# Redesigning a nanobody against a Sporosarcina DUF2524 protein

The target was a DUF2524 family protein from an unclassified Sporosarcina, possibly a single domain of it.

Target sequence: MIDRIPDELEITKQQLALCKQQDCLLEKIEMKLHAMKKIAQYAAEHELTLEERTRQNKELEEHQSIIRGLEQEYGELLKQRRNDFPLQ

The site was largely helical, with hydrophobic residues such as Leu26, Leu33 and Tyr74 lying among charged ones such as Glu30, Glu71 and Lys79. The binder was a nanobody, with binding loops CDR1, CDR2 and CDR3.

Starting design: QVQLQESGGGLVQAGGSLRLSCAASGSSGEFLRMGWYRQAPGKQRELVAHSFLFGNTDYADSVKGRFTISRDNAKNTVYLQMNSLKPEDTAVYYCNALLYSRSEGRSDYWGQGTQVTVSS

A model of the two together, with the target as the first chain:
């Protein structure tokens, strides 16, 4: 009904869906951070050849690029929560 | 145990500046997000700014262009440079930091708050 307040159950379902999206993004970020930490740990424990360091740096850059995109998505999702949910 | 310690609050005249700091201790991991919230008397707590681990930032519309968030990941410290302060910025400012793990999920940590008072 256009002239009625949204059902509290429907508002709760919307908030739960947003929380799930946030957790999914956070999990993806954590997985990439974990992979980057393994790369850094290997580099700290070994003397790398130039070829190995170049390959490692490229892999780190790829993970960082993915994480930056995920951070942007997460930030946009936080804006939707503030705009969609009252504070009304 | 993770602890957040804010500093840098105080009384300042309108148009002035303050720099808030928040140092995190007791974590073995890196915080995916650190940021600042504020709460004025009788109002809901609101986001001021977030800094993400890889450099993305987000600001409330009311502070864009006046406040700058930055972080020093080596020190687990986040800063809020507040310029061109207005009486409307008067609030308790809270530091917030987020950890996430698949086994424990998200963990949000909060400081005890630091008072910022902007007189006209």
């Amino acid at each position: 009904m256009i002239d009625r307040i949204p059902d509290e159950l429907e508002i709760t379902k919307q908030q739960l869906a947003l929380c799930k999206q946030q957790d999914c993004l956070l999990e993806k970020i954590e997985m990439k951070l974990h992979a980057m930490k393994k790369i850094a740990q290997y580099a700290a424990e070994h003397e790398l050849t130039l070829e190995e360091r170049t390959r490692q740096n490229k892999e780190l850059e790829e993970h960082q690029s993915i994480i930056r995109g995920l951070e942007q998505e997460y930030g946009e999702l936080l804006k939707q929560r503030r705009n969609d949910f009252p504070l009304q | 145990q993770v602890q957040l310690q804010e500093s840098g609050g105080g009384l300042v005249q309108a148009g002035g500046s303050l720099r808030l700091s928040c140092a995190a201790s007791g974590s073995s991991g890196e915080f995916l997000r650190m940021g600042w919230y504020r709460q004025a008397p009788g109002k809901q707590r609101e986001l001021v700014a977030h800094s993400f681990l890889f450099g993305n930032t987000d600001y409330a519309d009311s502070v864009k262009g006046r406040f700058t968030i930055s972080r020093d990941n080596a020190k687990n410290t986040v800063y809020l440079q507040m310029n061109s302060l207005k009486p409307e910025d008067t609030a308790v400012y809270y530091c917030n930091a987020l950890l996430y793990s698949r086994s424990e999920g998200r963990s949000d940590y909060w400081g005890q708050g630091t008072q910022v008072t902007v007189s006209s």

Residues are numbered sequentially along each chain, not by an antibody scheme. All structures and outcomes were computed, and none was checked by experiment. Each candidate was made from the working design, the best so far, and compared with it.

## 1. E30P

The binder's Glu30, in CDR1, only grazed target Lys37. The predicted verdict on E30P was an impaired binder. No reliable pose emerged, but proline may have restricted the loop's backbone unfavorably.

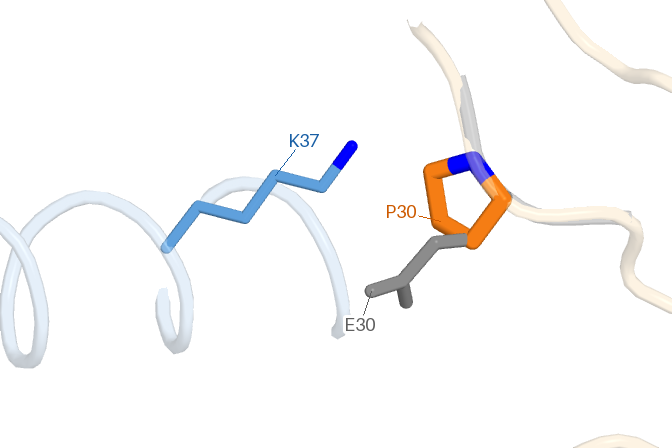
E30P laid onto the earlier pose near target Lys37, with the old side chain gray, the new one orange and the target blue. The close-ups each come from a single predicted structure, whose polar contacts are dashed; the text follows the consensus of the predictions, so the two can differ.

## 2. L32Y

Leu32 in CDR1 rested against target Ile29. The L32Y candidate's predicted affinity sank far below that of the working design. Its placement was uncertain; tyrosine was perhaps too bulky for the space leucine filled.

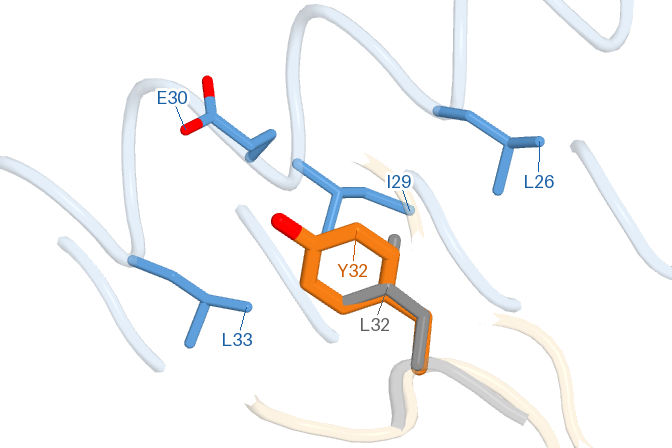
L32Y with target Leu26, Ile29, Glu30 and Leu33.

## 3. E30R+F54Y

Binder Glu30 lay at the edge of the interface, while Phe54 in CDR2 nestled among target Leu33, Met36, Gln64, Ile67 and Arg68, its backbone hydrogen-bonded to Glu71. With E30R+F54Y, modelled binding weakened sharply, and no dependable pose was found. A hydroxyl may have suited that largely hydrophobic pocket poorly, or arginine may have repelled target Lys37; the effects were not separated.

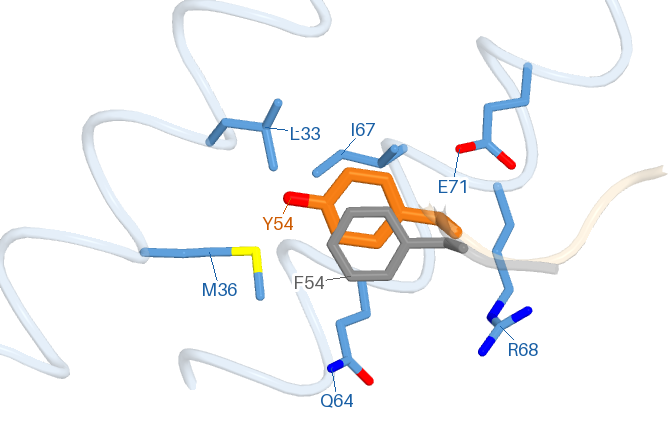
F54Y laid onto the earlier pose among target Leu33, Met36, Gln64, Ile67, Arg68 and Glu71.

## 4. N56K

Asn56 in CDR2 hydrogen-bonded to target Glu71 and the backbone of Arg68. When N56K was applied, computed binding went down steeply. The candidate could not be placed reliably, so no contacts explained why lysine fared badly beside a glutamate in this background.

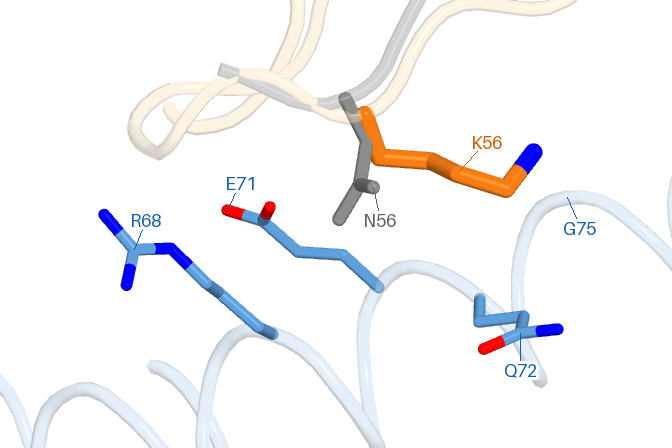
N56K with target Arg68, Glu71, Gln72 and Gly75.

## 5. L98K

Leu98 in CDR3 lay against target Leu26 and Tyr74. For L98K, the prediction was a severely impaired binder. The pose was unresolved, but burying a charge between those hydrophobic side chains was probably costly.

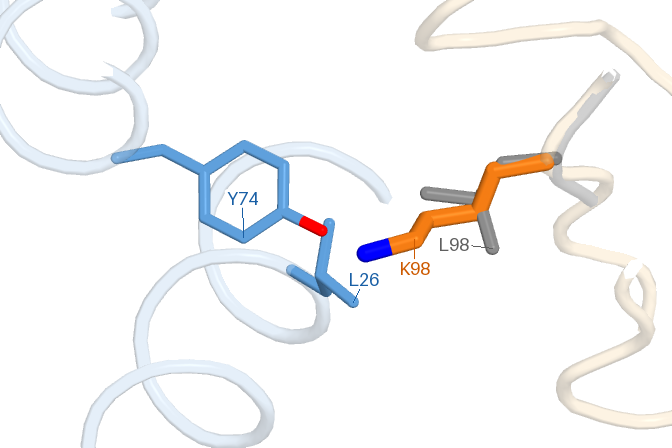
L98K laid onto the earlier pose beside target Leu26 and Tyr74.

## 6. R33H+N56T

Arg33 in CDR1 hydrogen-bonded to target Tyr74, and binder Asn56 bridged target Arg68 and Glu71. The predicted affinity of R33H+N56T rose above the working design's, and both changes were carried forward.

His33 leaned on target Leu78, and Thr56 kept the hydrogen bond and packing with Glu71. The gain came despite the loss of two hydrogen bonds, from position 56 to target Arg68 and from the binder's Leu53 backbone to Glu71. The compact side chains may have fitted the helix better, though neither could be credited alone.

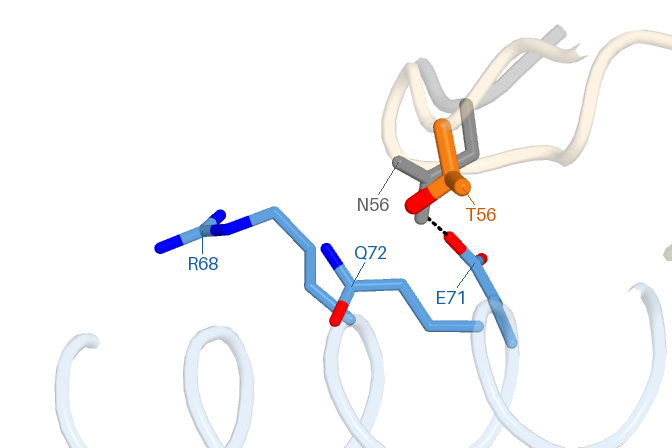
N56T with target Arg68, Glu71 and Gln72.

## 7. H50L+F52R

In CDR2, His50 brushed target Gly75 and Leu78, and Phe52 covered Glu71, Tyr74 and Gly75. With H50L+F52R, predicted binding weakened.

Leu50 scarcely reached target Leu78. Arg52 touched Glu71 and hydrogen-bonded to its backbone, but no longer covered Tyr74 or Gly75. Binder Phe54 and Thr56 each lost a contact with Glu71, suggesting that the pair had unsettled the loop.

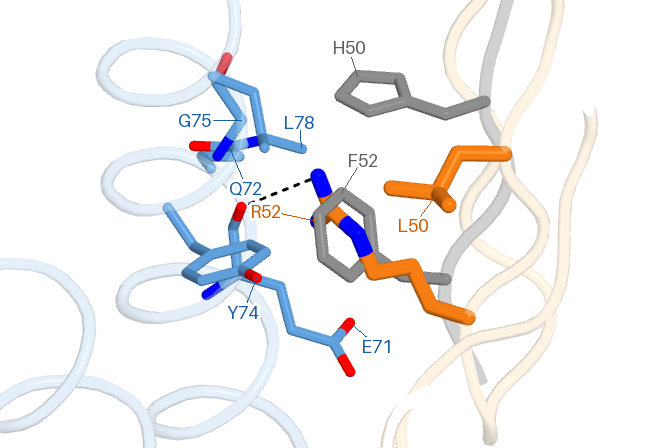
H50L+F52R with target Glu71, Tyr74, Gly75 and Leu78.

## 8. H33W+T56W

Binder His33 touched target Leu78, and Thr56 held target Glu71. Applying H33W+T56W sent computed binding down and left no trustworthy pose. Two tryptophans may have crowded the helix.

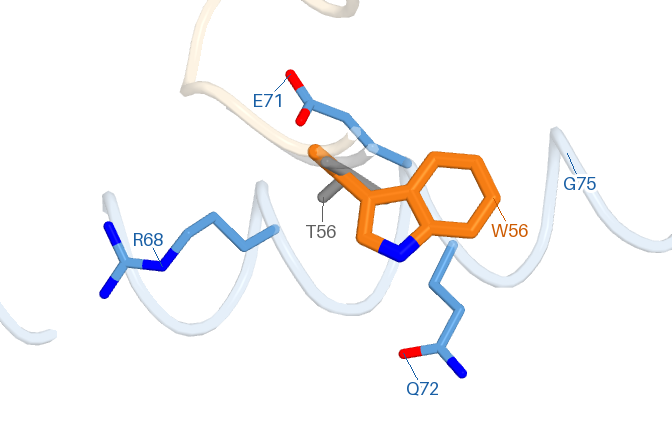
T56W with target Arg68, Glu71, Gln72 and Gly75.

## 9. Y100E

Tyr100 in CDR3 lay across target Leu26, Glu27 and Glu30. Y100E was predicted to be a roughly equivalent binder and was not kept.

Glu100 sat against the like charge of target Glu30, but binder Arg106 gained a salt bridge to that same residue. This may have offset the repulsion and the lost packing.

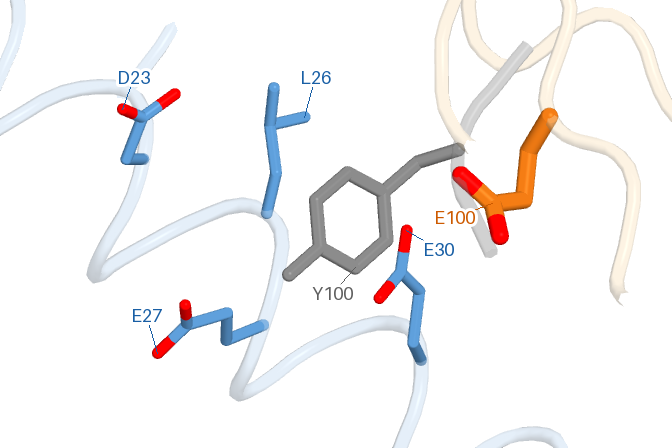
Y100E with target Asp23, Leu26, Glu27 and Glu30.

## 10. L98I

Binder Leu98 still contacted target Leu26 and Tyr74. The expected affinity of L98I stayed about level with the working design's, so leucine remained. Isoleucine only skimmed both residues, suggesting that tight packing here was dispensable.

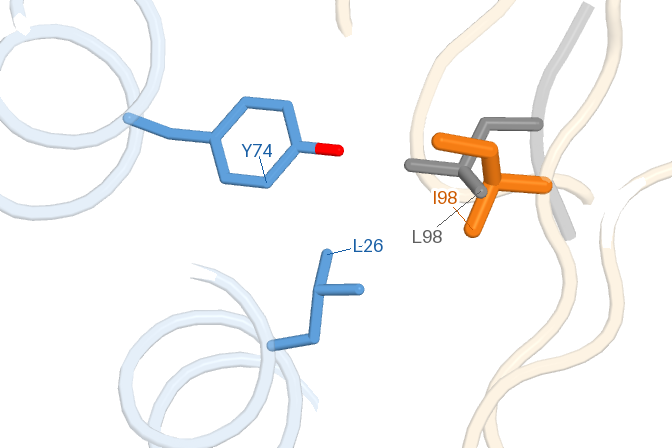
L98I with target Leu26 and Tyr74.

## 11. T56K+Y109R

Binder Thr56 hydrogen-bonded to target Glu71, whereas Tyr109 in CDR3 had no lasting target contact. With T56K+Y109R, modelled binding held steady, and neither change was adopted.

Neither new side chain engaged the target consistently. Possible compensation came from backbone hydrogen bonds, binder Arg45 to target Asn83 and binder Leu53 to Glu71, and from Phe54 meeting target Arg68. The contrast with N56K suggested that tolerance of lysine depended on the rest of the binder.

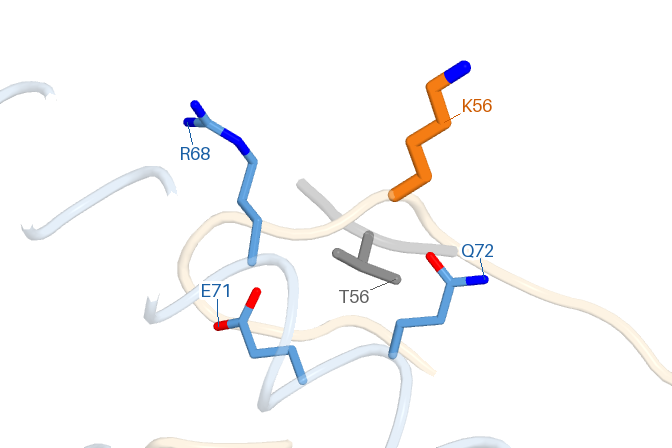
T56K with target Arg68, Glu71 and Gln72.

## 12. Y109Q

Binder Tyr109 had no stable partner on the target. When Y109Q was applied, predicted binding stayed flat, and tyrosine was retained. Glutamine found no partner either, which probably explained the indifference.

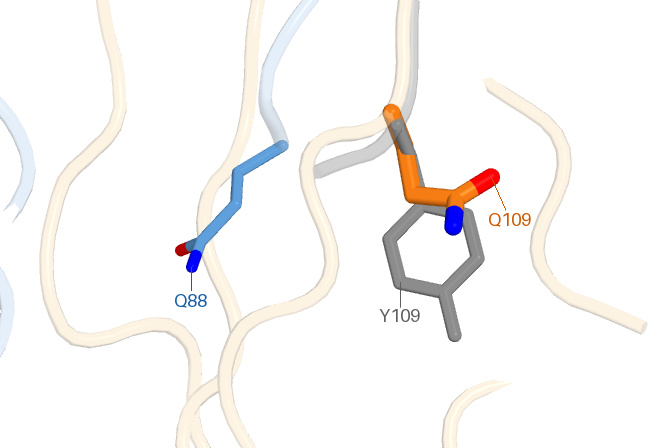
Y109Q with target Gln88.

## 13. L53M

Leu53 in CDR2 made glancing contact with target Leu33 and Glu71. The computed verdict on L53M was an equivalent binder, and it was set aside. Methionine settled more firmly against Leu33, perhaps gaining too little to repay ordering its flexible chain.

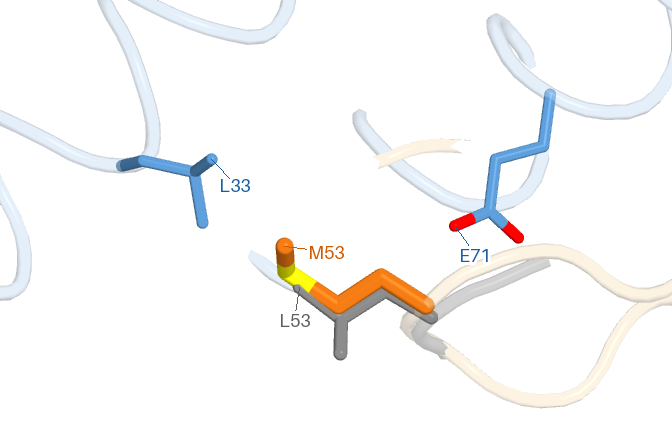
L53M with target Leu33 and Glu71.

## 14. F52M+R102S

Binder Phe52 covered target Glu71, Tyr74 and Gly75, and Arg102 in CDR3 formed a salt bridge with target Glu30. The predicted affinity of F52M+R102S climbed above the working design's, and both changes were kept.

Met52 still touched Glu71 and Tyr74, while Ser102 made no persistent contact. Target Tyr74 gained packing from binder His33 and lost it from Leu98, and the binder's Leu53 backbone regained its hydrogen bond to Glu71. A pliable methionine may have let CDR2 settle, although the two changes were not tested apart.

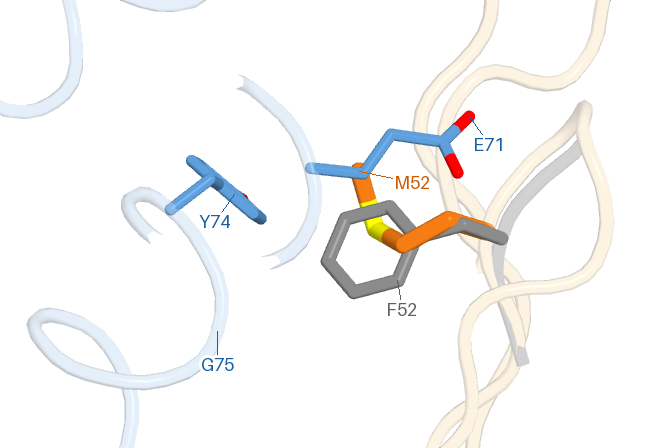
F52M with target Glu71, Tyr74 and Gly75.

## 15. M52I+F54E

Binder Met52 lay on target Glu71 and Tyr74. Phe54 filled the target pocket around Leu33, Met36 and Ile67, with backbone hydrogen bonds to Arg68 and Glu71. With M52I+F54E, modelled binding weakened greatly, leaving no credible pose. A carboxylate in that pocket was a likely cause, though the branched isoleucine could also have contributed.

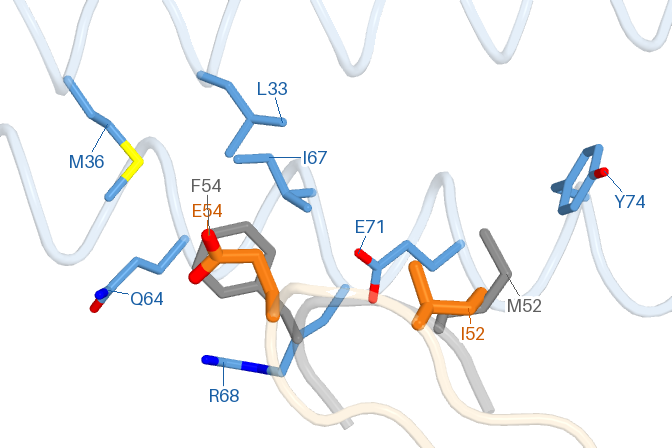
M52I+F54E with target Leu33, Met36, Ile67, Glu71 and Tyr74.

## 16. L98V

Binder Leu98 now packed only against target Leu26. When L98V was applied, predicted binding went up, and the candidate became the working design.

Valine touched Leu26 and Tyr74 lightly, and binder Glu30 gained a salt bridge to target Lys37. The local contacts did not explain the gain; a smaller hydrophobic residue may have allowed better seating elsewhere.

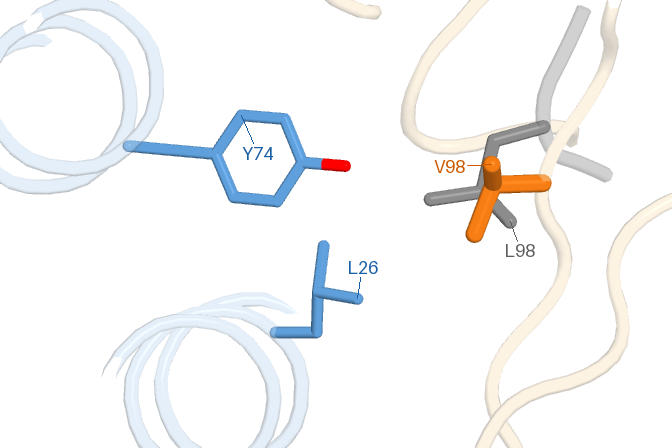
L98V with target Leu26 and Tyr74.

## 17. H33Y+Y100D

Binder His33 rested on target Tyr74, and Tyr100 spanned target Leu26, Glu27 and Glu30. H33Y+Y100D was predicted to be an impaired binder and was dropped.

Tyr33 reached both Tyr74 and Leu78. Asp100 hydrogen-bonded to target His34 but sat close to the negative target Glu30. Binder Arg106 again bridged to that glutamate, while losing its hydrogen bond to target Gln22. Since Y100E had been tolerated, charge alone seemed an insufficient explanation; the shorter aspartate or the larger Tyr33 may have mattered.

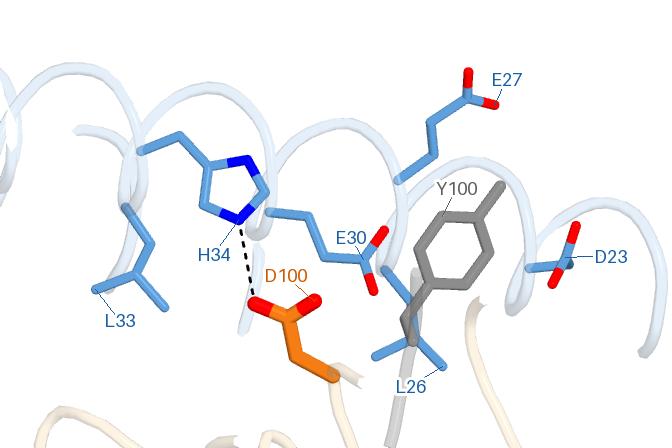
Y100D with target Leu26, Glu27, Glu30 and His34.

## The final design

The best design was candidate 16, carrying R33H+F52M+N56T+L98V+R102S. It was predicted to bind far better than the starting design, with moderate confidence in the modelled interface.

Final design: QVQLQESGGGLVQAGGSLRLSCAASGSSGEFLHMGWYRQAPGKQRELVAHSMLFGTTDYADSVKGRFTISRDNAKNTVYLQMNSLKPEDTAVYYCNAVLYSSSEGRSDYWGQGTQVTVSS

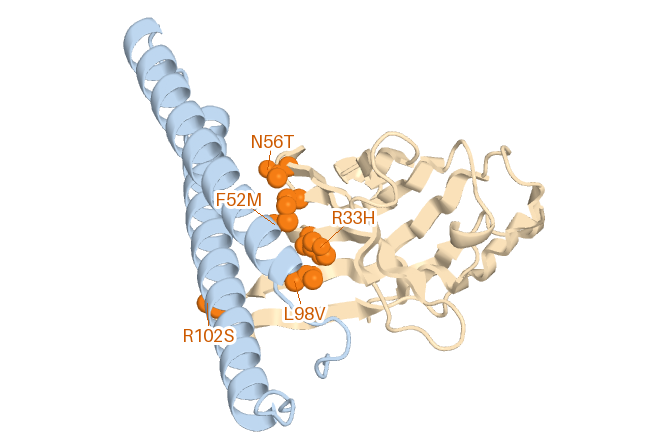
The final complex, with the target pale blue, the binder pale orange and side chains that differ from the start as orange spheres.

## What this target wants from a binder

The predictions favored a CDR2 that combined hydrophobic packing with hydrogen bonds to target Glu71. Binder Phe54 filled the pocket at target Leu33, Met36 and Ile67, and leucine or methionine served at 53. Met52, Thr56 and, in CDR1, His33 lined the target helix around Glu71 and Tyr74, though each arrived as half of a pair.

On the other helix, the favored design placed binder Leu32, a small hydrophobic Val98, Tyr100 and Arg106 around target Leu26. Salt bridges joined binder Glu30, Asp58 and Arg106 to target Lys37, Lys79 and Asp23, respectively, and framework residues met the target's C-terminal loop. Binder position 109 was permissive, 100 accepted glutamate, and the salt bridge from 102 was expendable alongside F52M.

The predictions disfavored proline at binder position 30, tyrosine at 32 and lysine at 98, while lysine at 56 was risky depending on context. With less certainty about the individual changes, they also argued against arginine at 52, large aromatics at 33 and 56, and a hydroxyl or charge at 54.